An arginine on a strand of the target, the HPr domain-containing protein from Desulfobulbus sp., stood out at a site made of several strands and a short glycine-serine-glutamate-lysine loop. The binder modelled against this site was a nanobody (VHH). All structures and binding outcomes described here came from computation, and none was measured.

Target sequence: MSVESLECRVNNPKGIHCRVATRIAEIVSSHDSQVQIAGSEKSADCASILDILSLALTRNSRVVFTADGRDAAVVLDALQSLLAKTEDP

Starting nanobody: EVQLVESGGGLVQPGGSLRLSCTTSTSVSSLIVVGWYRQAPGKQRELVASIFNGGGTDYADSMKGRFTISRDNARNTVFLEMNNLTTEDTAVYYCNARLYRRGQPIENYWGQGTQVTVSS

This is the structural model for those sequences.
Amino acid sequence: MSVESLECRVNNPKGIHCRVATRIAEIVSSHDSQVQIAGSEKSADCASILDILSLALTRNSRVVFTADGRDAAVVLDALQSLLAKTEDP
Amino acid sequence: EVQLVESGGGLVQPGGSLRLSCTTSTSVSSLIVVGWYRQAPGKQRELVASIFNGGGTDYADSMKGRFTISRDNARNTVFLEMNNLTTEDTAVYYCNARLYRRGQPIENYWGQGTQVTVSS
């Protein structure tokens, strides 16, 4: 078991919009860790697409993911790779 | 459980500088985001600057190079350096911290605020 965190930037020109938020939730659902995302003002459970969207994160926003579970490092790597891309998933 | 104490506010003339401090009751390195907010009379509270646990910083666009957020982990303190102040910067400034604990939603803590007044 482990708890980890990772600071990322949002590189998608449209920010964390619906397609990106959906992909975040899908990645988390396929792993064995509880994941949260924090922006400057708000935080959300990554299992909830609507809560992720409520963060209103734009291009170049900074976020921290926190992951608690047996594959925390693996899920954080996947999320970092997702946010690094400029094209929609 | 986390207590935040702001200090360093006061009266300053336009063009002056102030340094605000936010001292936390827990290690700053264990907080995932620490931010400064302000609320001017008749306005909604707005984000001024944030510092993330990895050291990254974000600033509201209106603060453009005049304000600097930083931290001193040894003193459990986050600073906001404010330069070239104008009357538009008059507000109560609040420190906010977010903490992750295993098995819990991210927790959100506020200080009681410190008054900054910019006046001739």

Residues were numbered sequentially along each chain, not by an antibody scheme. At the start, the binder's CDR2 met that arginine, target R62, along with target S5, E7 and V64. CDR3 reached from target V3 and D68 across Q36 to the G39–K42 loop, while the binder's framework residues Y37 and L47 lay against target E41. Each mutant carried one swap in the binder and was compared with the incumbent, the best design up to that point.

F52->W, in CDR2, was predicted to impair binding severely. The phenylalanine had nestled between target G39 and S40 in the loop and R62, V63 and V64 on the strand. With tryptophan the binder could not be placed reliably, which suggested that the space was too tight for a double ring.

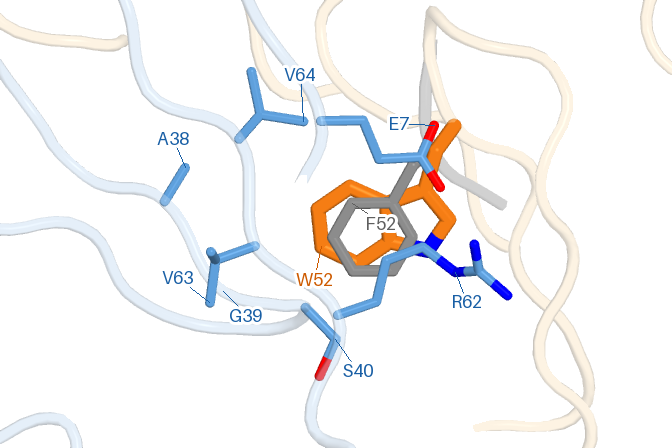
The F52->W swap among target E7, G39, S40, R62 and V64, with the old side chain gray, the new one orange and target residues blue. These views use one predicted model apiece and draw its polar contacts as dashes; the description keeps to bonds found in a majority of the models.

With G56->N, in CDR2, predicted affinity decreased. The glycine backbone had hydrogen-bonded to target E7, whereas asparagine found no lasting partner. The binder shifted, bringing its F52 onto target S5 and L6 but giving up contacts with target T66, E41 and S40, and its D58 came near the like-charged target E7.

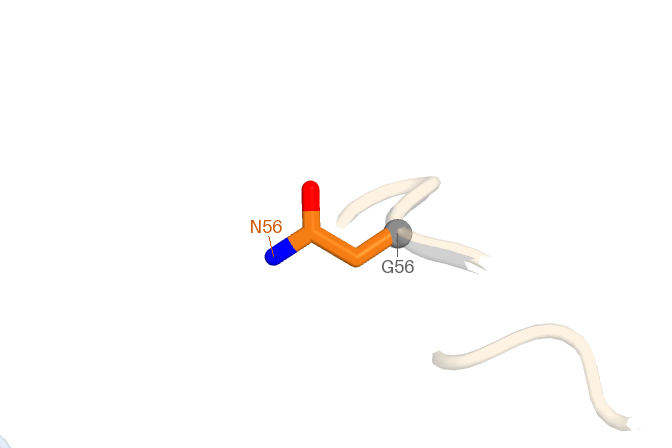
G56->N, with the old binder laid onto the new pose and no target residue near enough to draw.

The G56->D mutant showed a large decrease in predicted affinity and yielded no dependable model of the complex. Aspartate put a negative side chain where the glycine backbone had bonded to target E7, so repulsion may have compounded the cost of added bulk.

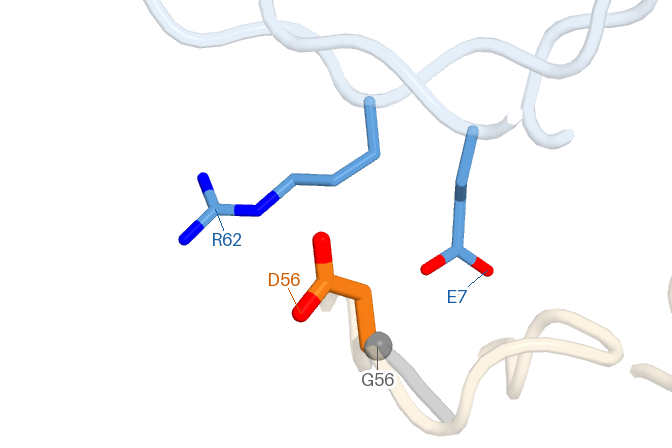
G56->D beside target E7 and R62.

R102->F, in CDR3, was predicted to impair binding greatly. Arginine had rested on target V3 and D68, and the mutant had no well-defined placement. A phenyl ring might suit the valine, but it was probably a poor neighbour for the acidic aspartate.

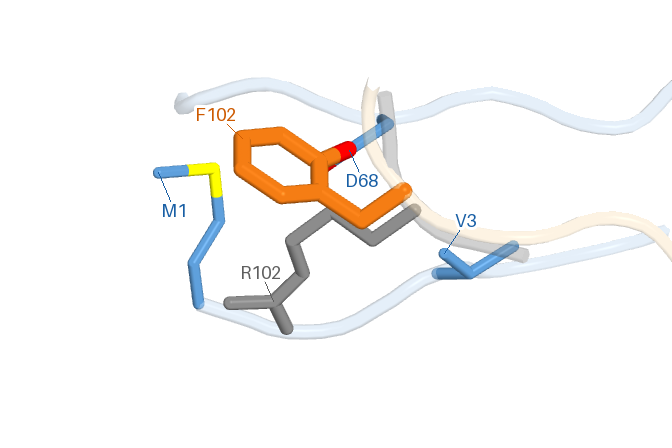
R102->F with target M1, V3 and D68.

For Y100->V, in CDR3, predicted affinity increased. Tyrosine had lain against target V3, Q36 and T66; valine kept V3 and T66, and binder S50 lost its contact with target S40. Fewer contacts did not in themselves explain the gain, although a compact nonpolar side chain may have fitted this patch more easily. This mutant became the incumbent.

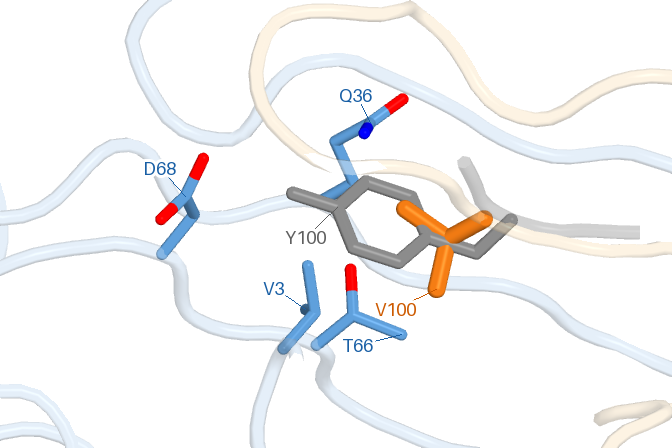
Y100->V with target V3, Q36, T66 and D68.

V33->L, in CDR1, decreased predicted affinity sharply. Valine had only grazed target A38, G39 and S40, yet with leucine no trustworthy complex emerged. There was probably little room for a longer side chain so near the target loop.

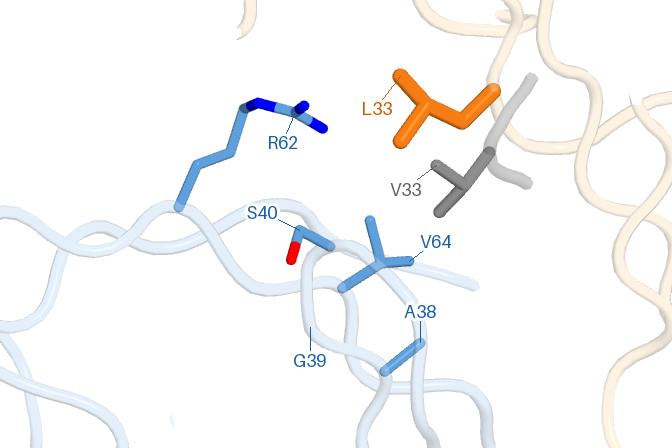
V33->L near target A38, G39, S40, R62 and V64.

The CDR3 swap I106->T was predicted to impair binding. Isoleucine had packed against target Q36 and S43 and bonded to Q36 through its backbone. Threonine offered only a side-chain hydrogen bond to Q36, and binder Q104 lost its backbone bond to the same residue. New contacts elsewhere with target S40 and K42 apparently did not compensate.

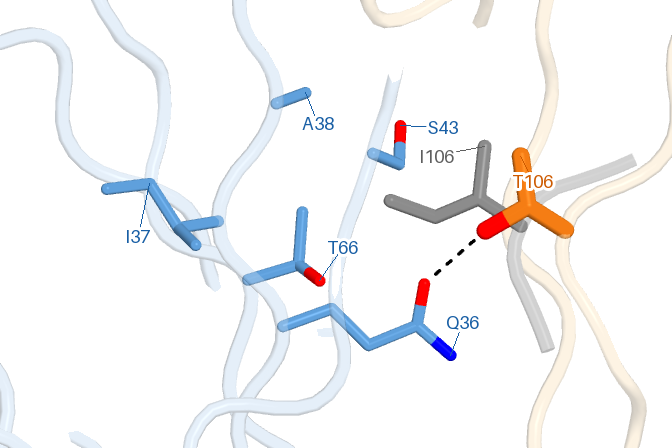
I106->T with target Q36, A38, S43 and T66.

F52->W, now made alongside V100, caused a steep decrease in predicted affinity. In this incumbent the phenylalanine touched target E7 as well as its earlier neighbours. Tryptophan again left the binder's position uncertain, consistent with a size limit that the CDR3 change had not relieved.

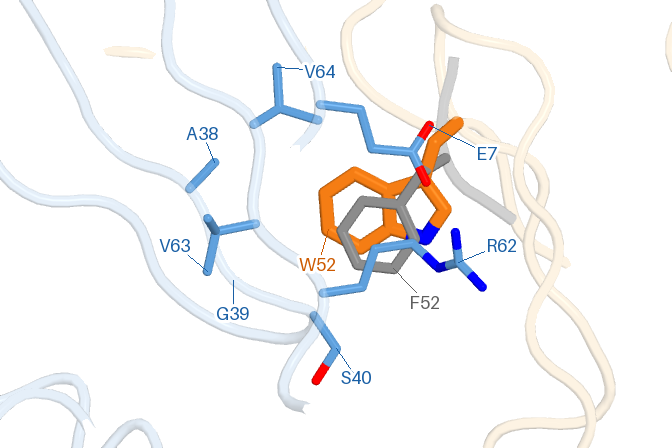
F52->W among target E7, G39, S40, R62, V63 and V64.

R98->I, in CDR3, was predicted to impair binding markedly. Arginine had hydrogen-bonded to the backbone of target G39, S40 and K42 and to S43, while leaning on E41. Isoleucine, whose side chain cannot form such bonds, merely brushed G39 and S40. Binder L47, F52 and D58 also lost contacts with that loop, although D58 gained a salt bridge to target R9.

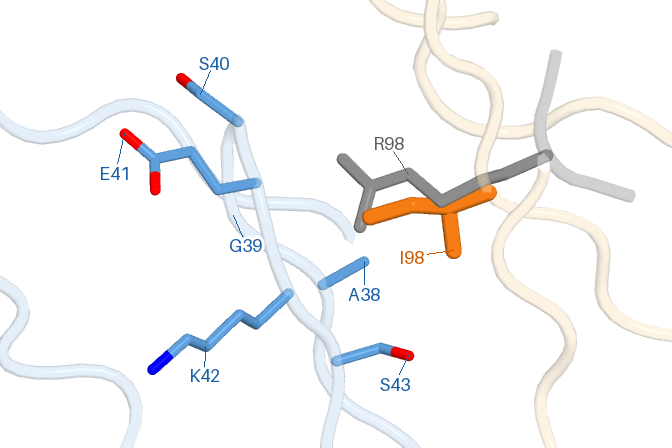
R98->I along target residues A38 to S43.

After the CDR3 swap V100->I, predicted affinity decreased. Both side chains sat on target V3 and T66, and binder R102 gained a contact with target M1, so the contacts did not account for the loss. Taken with the tyrosine result, it hinted that bulk beyond valine was unhelpful here.

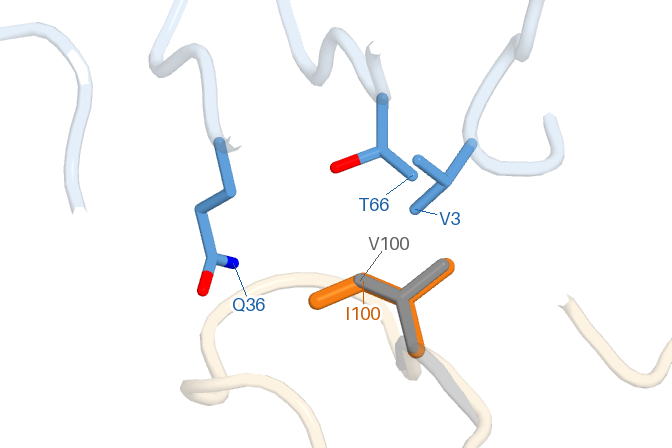
V100->I with target V3, Q36 and T66.

R98->Q was predicted to improve binding. Glutamine kept the hydrogen bonds to the backbone of target G39 and S40 while letting go of E41, K42 and S43, and binder S50 replaced D58 as a hydrogen-bond partner of target S40. Set beside isoleucine, this suggested that the position needed a donor for the loop backbone and could do without a positive charge. The new incumbent carried Q98 and V100.

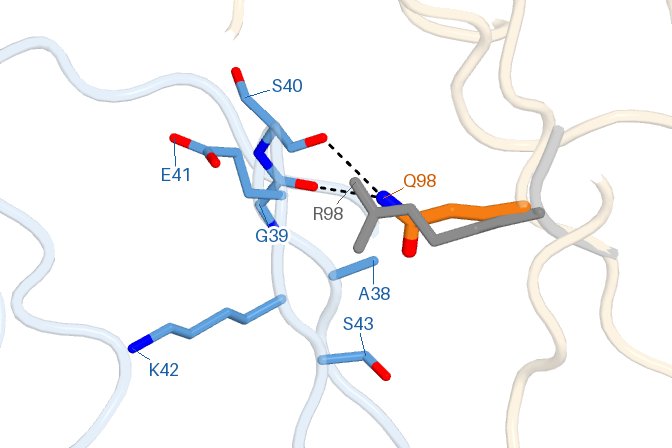
R98->Q along target residues A38 to S43.

With R101->F, in CDR3, predicted affinity increased. Either side chain made only glancing contact with target V3, and the binder lost both the S50 bond to target S40 and the F52 contact with target V63. The interface offered no clear reason for the gain. F101 joined Q98 and V100 in the incumbent.

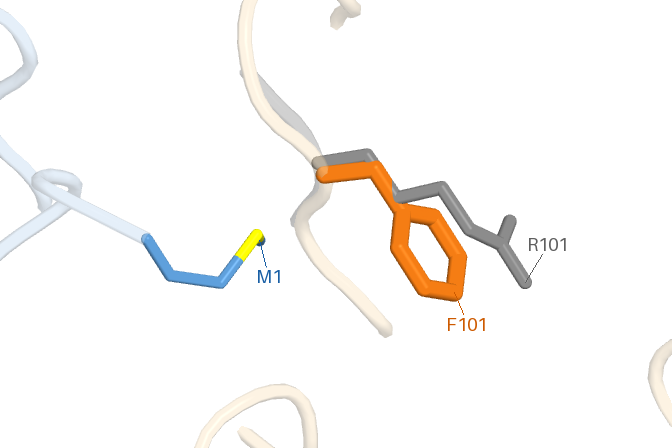
R101->F shown with target M1.

G56->P led to a large decrease in predicted affinity, and no reliable binding mode was found. Proline lacks a backbone amide hydrogen and restricts the chain's angles, either of which could have broken the bond that glycine made to target E7.

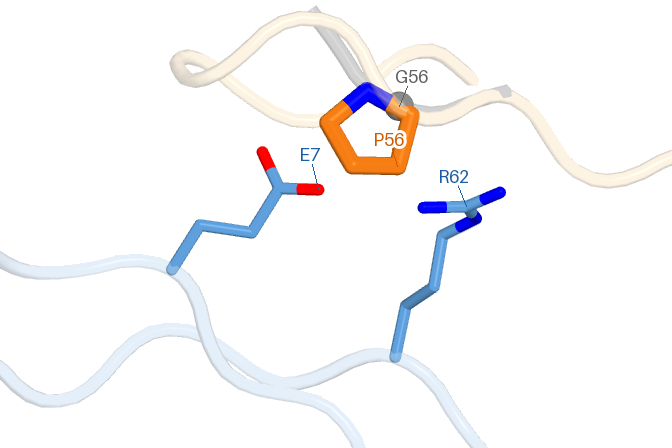
G56->P laid onto the earlier design's pose, with target E7 and R62.

I106->T, made in the incumbent carrying Q98, V100 and F101, was predicted to impair binding strongly. This time threonine retained the backbone bond to target Q36 and the contact with S43, and added a side-chain bond to Q36. Both threonine mutants lacked isoleucine's packing against Q36, which suggested that nonpolar coverage was worth more here than another polar bond.

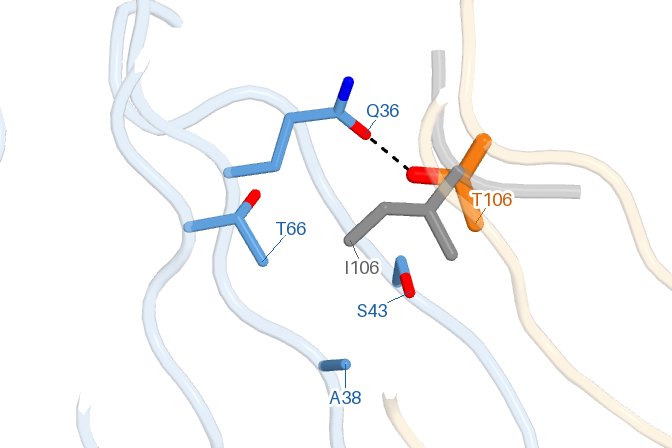
I106->T beside target Q36, A38, S43 and T66.

When G56->N was made in this incumbent, predicted affinity decreased greatly, and the complex could not be modelled with confidence. Since asparagine, aspartate and proline had all fared worse, the approach to target E7 probably depended on glycine's small size or backbone freedom.

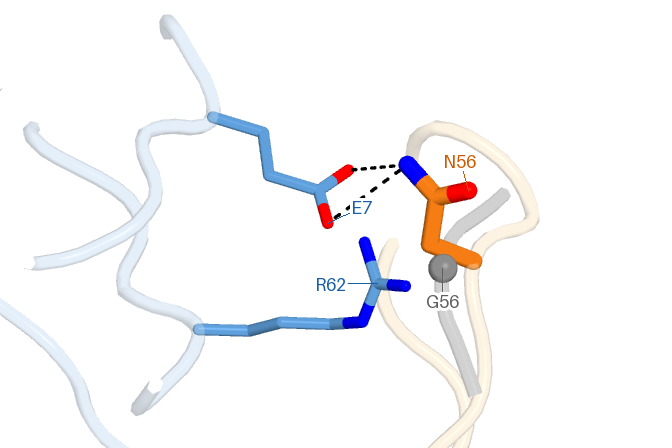
G56->N next to target E7 and R62.

R102->F, in the same background, decreased predicted affinity by a wide margin. Arginine by now formed a salt bridge with target D68 as well as touching V3, whereas phenylalanine held no persistent contact. Nearby, binder V100 left target V3, and binder G103 and Q104 lost their backbone bonds to target D68 and Q36. The salt bridge thus appeared to anchor this stretch of CDR3.

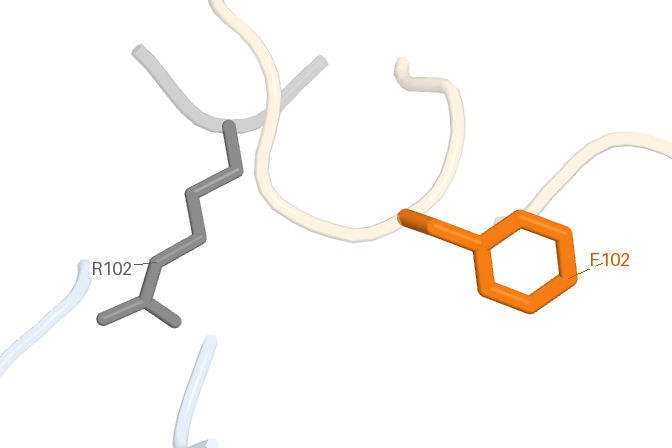
R102->F, with the old binder superimposed on the new pose and no target residue within drawing range.

The F52->Y swap was predicted to impair binding substantially. Tyrosine stayed against target E7, R62 and V64 but lost G39 and S40, and binder L47 parted from target E41. As with tryptophan, enlarging the side chain, here by just a hydroxyl, seemed to spoil the fit beside the loop.

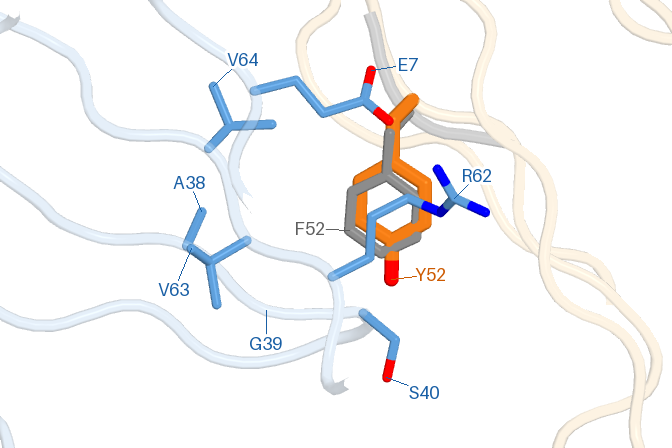
F52->Y among target E7, G39, S40, R62 and V64.

For D58->L, in CDR2, predicted affinity decreased sharply. Aspartate had lain against target R62 and formed a salt bridge with it. Leucine is similar in shape but uncharged, and the mutant's lack of a credible pose most likely reflected the missing ion pair.

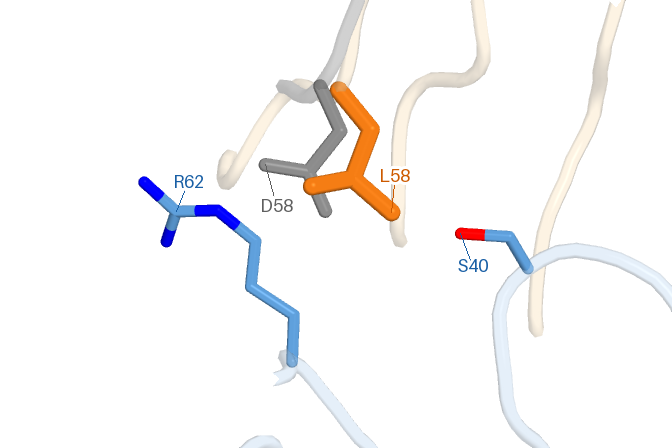
D58->L laid onto the earlier design's pose, with target S40 and R62.

The best design overall was R98->Q + Y100->V + R101->F. Its interface was modelled with confidence, and its predicted affinity was far higher than that of the starting nanobody.

Final sequence: EVQLVESGGGLVQPGGSLRLSCTTSTSVSSLIVVGWYRQAPGKQRELVASIFNGGGTDYADSMKGRFTISRDNARNTVFLEMNNLTTEDTAVYYCNAQLVFRGQPIENYWGQGTQVTVSS

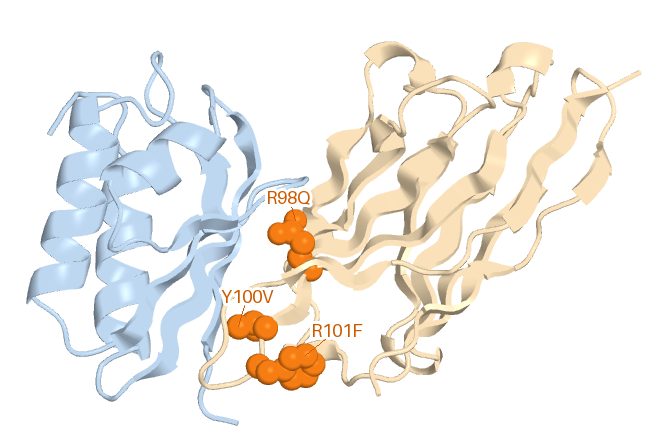
The whole final complex, with the target pale blue, the binder pale orange and the side chains that differ from the start as orange spheres.

Against this target, the predictions favored a close-fitting CDR2: phenylalanine at binder position 52 between the target's G39–S40 segment and its R62–V64 strand, glycine at 56 beside target E7, and aspartate at 58 paired with target R62. In CDR3 they favored a hydrogen-bond donor at 98 for the backbone of target G39 and S40, with glutamine the best of those tried, and a compact valine at 100 against target V3. They also preferred arginine at 102 for target D68 and isoleucine at 106 against target Q36 and S43. Phenylalanine at 101 helped for reasons the contacts did not reveal.

The predictions argued against extra bulk at binder positions 33, 52 and 100, against replacing G56, and against a smaller polar residue at 106. They also disfavored nonpolar side chains at 58, 98 and 102, where the target presented charges or exposed backbone.